The target was centromere protein S-like from Euwallacea.

Target sequence: MNTEHFEQDVRQHISSCSKEISNEVGNYLGMTFDPKALDLIAELIYKKLSVYGADLEAFQKHSKRSTINTDDVKLLVRRNESLTKMVNEKIQSLENKGPSEIKEKIKAVTQ

Starting minibinder sequence: MTEEEFEEEVKKESEEAKEFAKENGVEDDAIELLMEVMEKSAKEIAKDLEKNEEFKKNFSSEKMKKRALKLLAKKLKNFMSRIVVLIYKILKN

Predicted complex (target, then binder):
């Protein structure tokens, strides 16, 4: 994959779509955003997603499965301390729930 | 378009984003976690926009600005969720 063309395509797609979404909100509210506001919104979205996507090649390298799981989401946000904290708390909550689910499955099988 | 109709559109877009994720191999727990991550990310963008002078110039009232930011964050959550899944799918192929 040519990384330069991929990033340019993603940036253009995000820019086009974000402006469409902003205009939808504007139409609903009966207003228009000036071009500089539209560009700013598109820039902020791209910057946020670029932080997540900085390790998208790492996703490819670390993925051993055909599915995306919570470990992949943790990797996605690893450069953001606030999001990492939130994700780790949610994953730990899911892991505490998981032992109970395993116990229920074993119970069903032995009966 | 009414507020109820707008909210139904946002809800439909959220369900479509989740279905897109599921169709592309995202496990159920990961879908929910991803949507929460993108919701927080969209709210962070809204906070950055709220204090930006170039963005603020588009509004004559604080009430309209806050309303616009709230609606924008709701739609952006769904969009960003879809984009991240799309990017991941492309890289896996």
């Amino acid at each position: 994959m040519n990384t330069e063309h991929f990033e340019q395509d993603v940036r253009q797609h995000i820019s086009s779509c974000s402006k469409e979404i902003s205009n939808e909100v504007g139409n609903y509210l009966g207003m228009t955003f000036d071009p500089k506001a539209l560009d700013l919104i598109a820039e902020l979205i791209y910057k946020k997603l670029s932080v997540y996507g900085a390790d998208l090649e790492a996703f490819q390298k670390h993925s051993k499965r055909s599915t995306i799981n919570t470990d992949d989401v943790k990797l996605l946000v690893r450069r953001n301390e606030s999001l990492t904290k939130m994700v780790n708390e949610k994953i730990q909550s899911l892991e505490n729930k998981g032992p109970s689910e395993i116990k229920e499955k074993i119970k069903a099988v032995t009966q | 378009m009414t507020e109820e109709e707008f909210e139904e559109e946002v809800k439909k877009e959220s369900e479509e984003a989740k279905e897109f994720a599921k169709e592309n191999g995202v496990e159920d727990d990961a879908i929910e976690l991803l949507m929460e991550v993108m919701e927080k990310s969209a709210k962070e963008i809204a906070k950055d926009l709220e204090k930006n002078e170039e963005f603020k110039k588009n509004f004559s009232s604080e009430k309209m600005k806050k309303r616009a930011l709230k609606l924008l964050a709701k739609k952006l959550k769904n969009f960003m969720s879809r984009i991240v899944v799309l990017i991941y799918k492309i890289l896996k192929n």

All structures and mutation effects described here were computed, not measured.

The first step, Y88W, was predicted to strengthen binding. In the binder's fourth helix, Tyr88 had rested against target Ile68. Tryptophan kept that contact and also reached target Phe59, Asp72, Val73 and Leu76, suggesting that its larger ring covered this mostly hydrophobic patch better. This design became the running best.

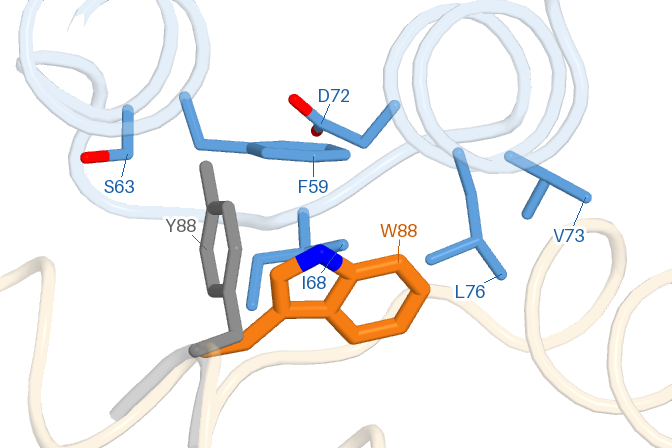
Y88W, with the old side chain in gray, the new one in orange and target residues, including Phe59, Ile68, Val73 and Leu76, in blue. Here and below, any dashes link polar atoms that lie close in one sampled model; the text counts only contacts that most of the models share.

E4K ranked about level with the running best and was not kept. Neither glutamate nor lysine at this first-helix position made steady contact with the target, which probably explains why reversing the charge mattered little.

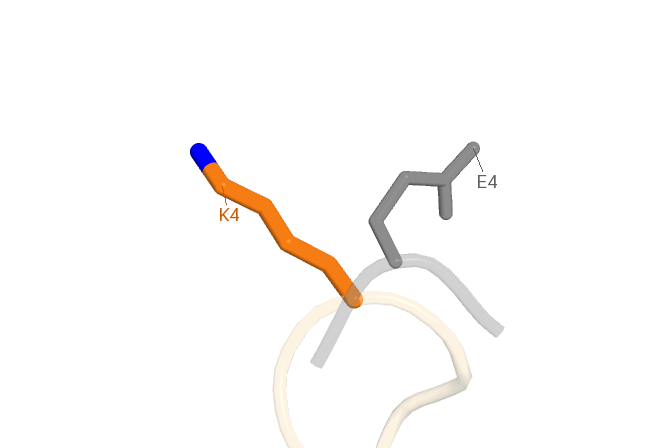
E4K, with no target residue near enough to be drawn.

Together, E3G and K40Q left predicted binding essentially unchanged. Binder Glu3 had hydrogen-bonded to target Tyr28 through the backbone, whereas glycine only grazed that residue. In the second helix, glutamine lay against target Leu83 as Lys40 had. The Tyr28 bond and the charge at position 40 both appeared dispensable, although opposing effects could have cancelled. Neither mutation was retained.

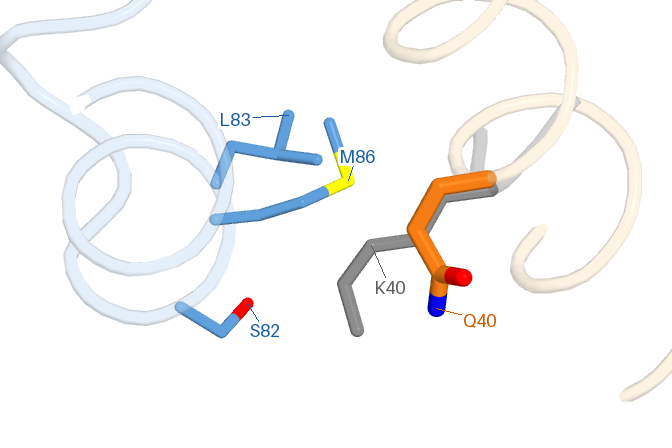
K40Q beside target Ser82, Leu83 and Met86.

R67L was neutral in the model and was set aside. Arg67, in the binder's fourth helix, had hydrogen-bonded to target Tyr28 and leaned on Leu29. Leucine preserved only the Leu29 contact, so nonpolar contact seemed sufficient here.

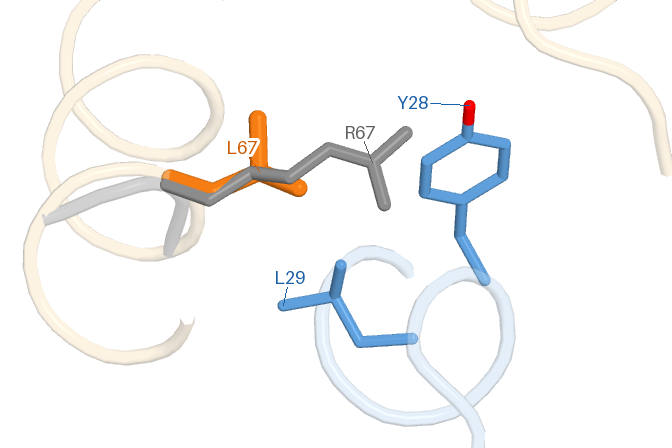
R67L near target Tyr28 and Leu29.

With F55M, in the binder's third helix, expected affinity stayed about the same. Phenylalanine had met target Phe33, and the flexible methionine touched Ala37 and Ile41 as well. Other contacts were lost, including that of binder Met64 with target Leu29, perhaps offsetting the wider reach. Phe55 remained.

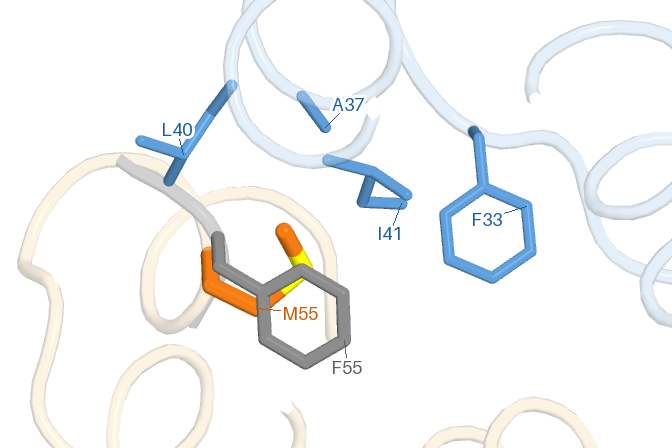
F55M among target Phe33, Ala37, Leu40 and Ile41.

M80Y made the design less likely to bind, by the model, and was rejected. Met80, in the binder's fourth helix, had sat against target Lys48 and Leu49. Tyrosine kept both contacts and added a hydrogen bond to the backbone of target Ile45. However, binder Ile87 and Ile90 lost target Phe6, and binder Leu72 moved off target Ile41. The rigid ring may have gained its local contacts by displacing the rest of the helix.

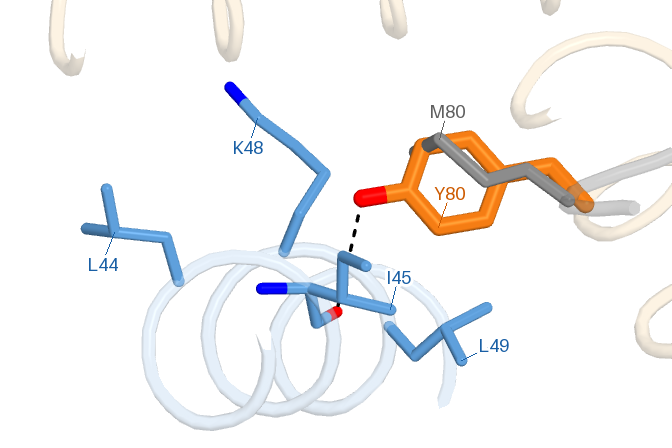
Target Leu44, Ile45, Lys48 and Leu49 around M80Y.

The next step combined S41D and I83M, and the predicted effect was positive. In the binder's second helix, Ser41 had contacted target Lys48 and hydrogen-bonded to Tyr52. Aspartate maintained these interactions and formed a salt bridge with Lys48. In the fourth helix, methionine kept the contacts of Ile83 with target Ile14 and Leu49 and extended to His13. Either charge pairing or a better nonpolar fit could have been responsible, since the mutations were not tested separately. Both entered the running best.

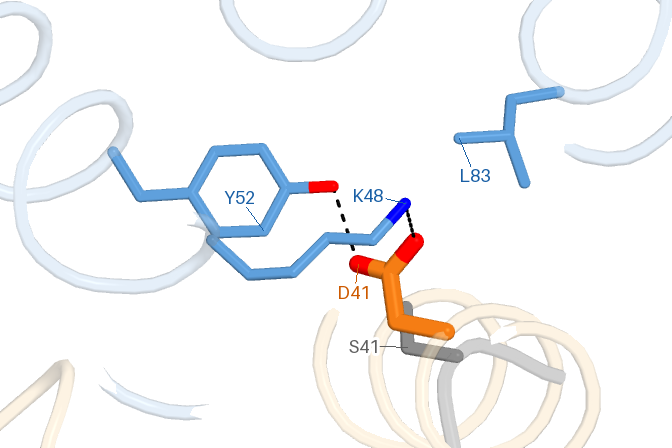
S41D with target Lys48, Tyr52 and Leu83.

F6L had no appreciable effect on the ranking and was not adopted. Leucine lay against target Tyr28 just as the binder's Phe6 had, implying that this first-helix contact did not require an aromatic ring.

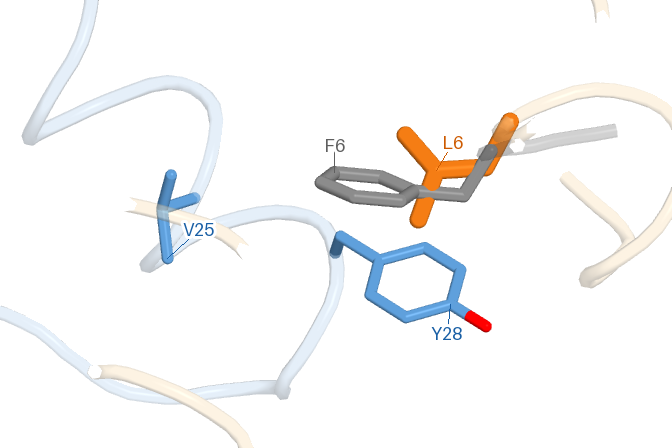
F6L next to target Val25 and Tyr28.

For L34F, the model indicated little change in binding. Leu34, in the binder's second helix, had only brushed target Val73 and Leu76, and phenylalanine brushed just Val73. The extra bulk found no substantial contact, and leucine stayed.

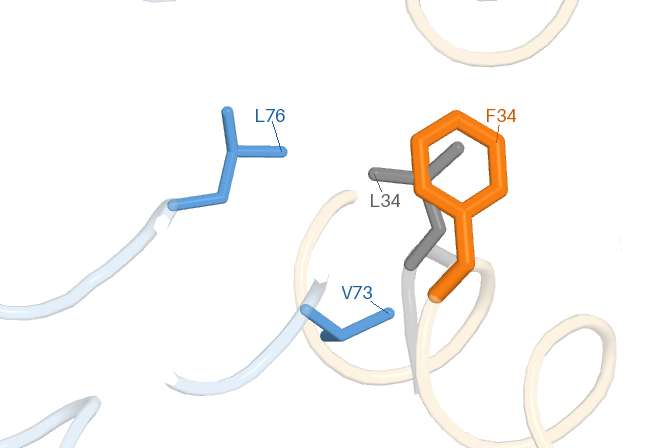
L34F with target Val73 and Leu76.

The pair F6Y and A30Q was expected to reduce affinity. Tyrosine preserved the contact of binder position 6 with target Tyr28. Early in the second helix, Ala30 had fitted against target Ile68, Asn69 and Thr70. Glutamine hydrogen-bonded to Thr70 but lost Ile68, while binder Glu27 lost its hydrogen bond to target Thr67. The longer side chain may have crowded this target loop, but the added hydroxyl at position 6 could also have contributed. Both mutations were discarded.

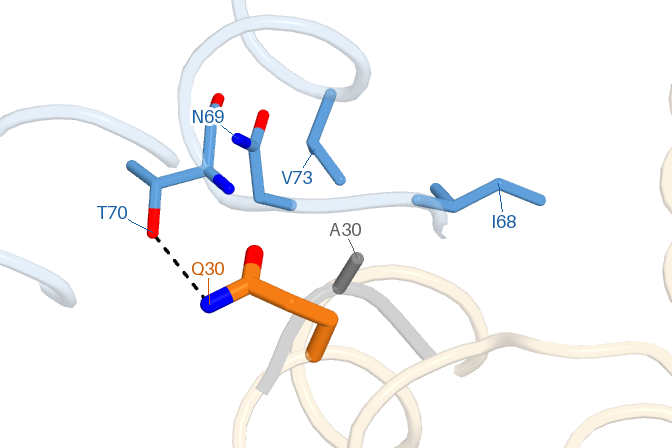
A30Q alongside target Ile68, Asn69, Thr70 and Val73.

L33F ranked worse than the running best and was dropped. Leu33, in the binder's second helix, had nestled among target Thr70, Val73, Val87, Lys90 and Ile91. Phenylalanine retained only Thr70, and binder Asp29 lost contact with target Leu94. The pocket apparently accommodated a branched aliphatic side chain better than a broad, flat ring.

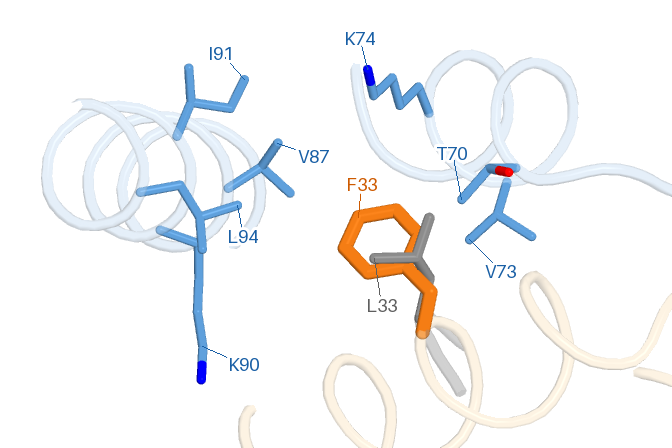
L33F with target Thr70, Val73, Val87, Lys90 and Ile91, among others.

F79Y neither raised nor lowered predicted affinity noticeably, so Phe79 stayed in the binder's fourth helix. It had contacted target Ile14, Cys17, Ser18, Ile21 and Ile45, of which tyrosine kept only Cys17 and Ile21. The contacts did not explain why this loss was tolerated.

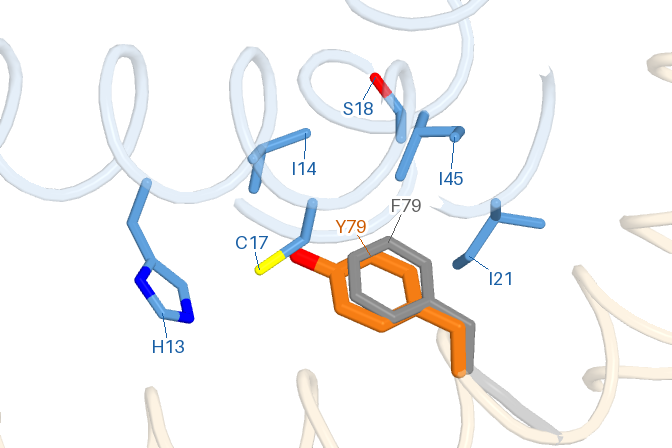
F79Y and nearby target residues, including Ile14, Cys17, Ile21 and Ile45.

The predicted effect of K11E was negligible, and it was not carried forward. This first-helix position had no lasting target contact with either charge. A salt bridge between binder Glu44 and target Lys48 appeared, but it also arose in several unrelated variants and was unlikely to reflect this mutation specifically.

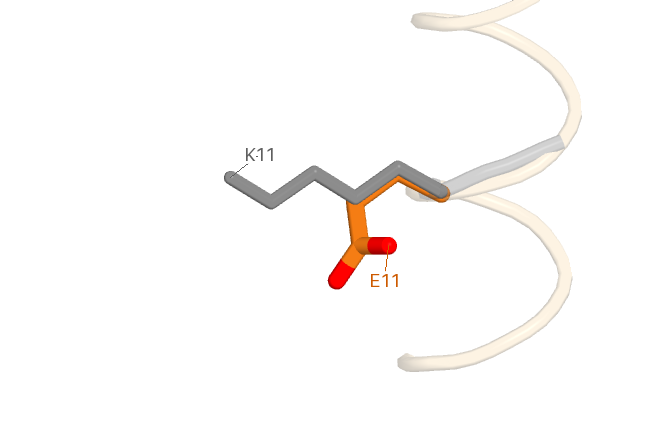
K11E, too far from the target for any of its residues to be shown.

V84A was predicted to weaken binding. Val84, in the binder's fourth helix, had filled space against target Leu49 and Tyr52, whereas alanine scarcely reached Leu49 and lost Tyr52. Removing the methyl branches probably left a gap in the hydrophobic interface, and valine was retained.

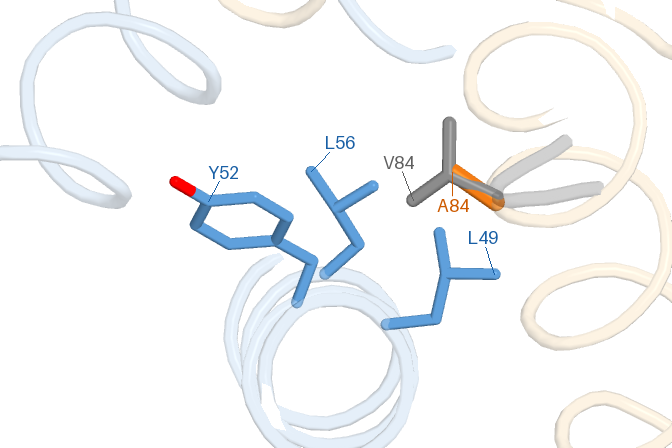
V84A facing target Leu49, Tyr52 and Leu56.

After K40Y, the design was more likely to bind, by the model. The binder's Lys40 had lain along target Leu83 and Met86, while tyrosine settled against Ser82 and Leu83. Nearby, binder Val37 gained contacts with target Tyr52 and Leu83, and Glu32 replaced Glu36 as the binder's salt-bridge partner for target Lys90. Because glutamine had brought no gain when tried alongside E3G, the benefit plausibly came from the ring's surface rather than simply from removing a charge. This variant became the running best.

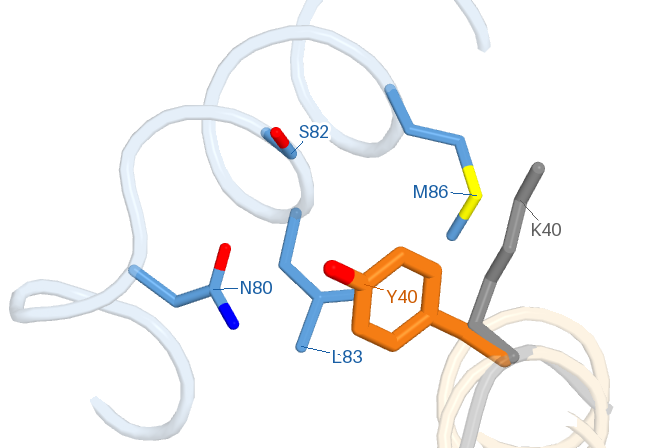
K40Y near target Asn80, Ser82, Leu83 and Met86.

Introducing I45K with L86P had a negative predicted effect. Ile45, in the binder's second helix, had made hydrophobic contact with target Leu44 and Ile45. Lysine kept only Leu44 and placed a positive charge close to target Lys48. Binder Leu86 had only skimmed target His13, and proline made no steady contact, but it could have distorted the fourth helix by removing a backbone hydrogen-bond donor. Charge repulsion and helix disruption could not be distinguished, and neither mutation was kept.

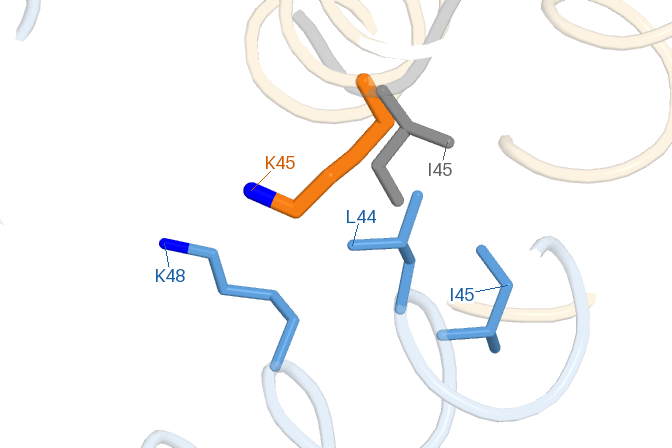
I45K opposite target Leu44, Ile45 and Lys48.

I90L ranked much like the running best and did not replace it. Near the end of the binder's fourth helix, both isomers touched target Phe6, consistent with a site indifferent to where the side chain branched.

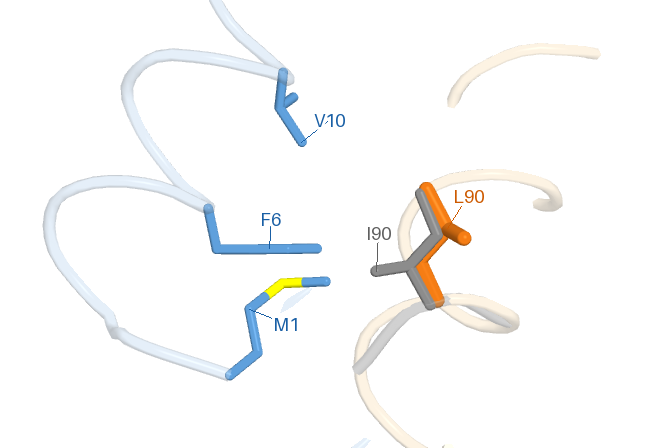
I90L beside target Met1, Phe6 and Val10.

The best design overall carried Y88W, S41D, I83M and K40Y. It ranked far better than the starting design, and its interface was predicted with confidence.

Final sequence: MTEEEFEEEVKKESEEAKEFAKENGVEDDAIELLMEVMEYDAKEIAKDLEKNEEFKKNFSSEKMKKRALKLLAKKLKNFMSRMVVLIWKILKN

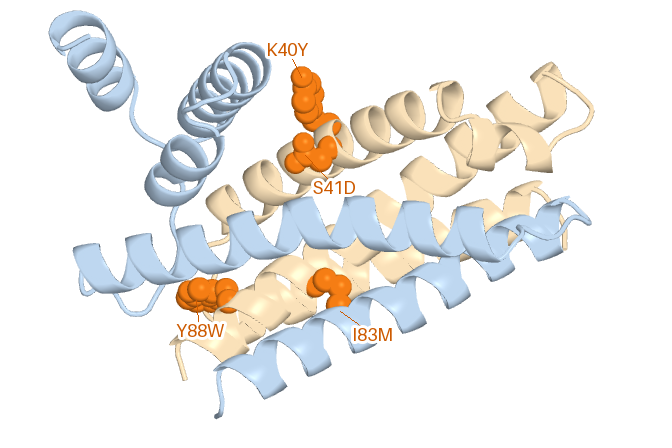
The final complex, with the target in pale blue, the binder in pale orange and side chains that differ from the start as orange spheres.

The predictions favored a largely hydrophobic interface carried by the binder's second and fourth helices. Position 33 suited leucine in the pocket around target Val73, Val87 and Ile91. Flexible methionine suited position 80, and valine supplied useful bulk at 84 against target Leu49 and Tyr52. Large aromatic side chains were favored at 40, beside target Leu83, and at 88, beside target Ile68, although the other partners of Trp88 had shifted to target Leu56, Glu57 and Gln60 in the final model. Aspartate at 41, paired with target Lys48, was favored in combination with methionine at 83. Binder positions 6, 55, 67, 79 and 90 tolerated the alternative hydrophobic or aromatic residues tried singly, and charge reversal at 4 or 11 mattered little.

The predictions argued against aromatic rings at 33 and 80 and against shrinking 84. With less certainty, because these mutations came in pairs, they also disfavored lysine at 45 with proline at 86, and glutamine at 30 with tyrosine at 6. New hydrogen bonds did not improve the ranking when surrounding contacts were lost.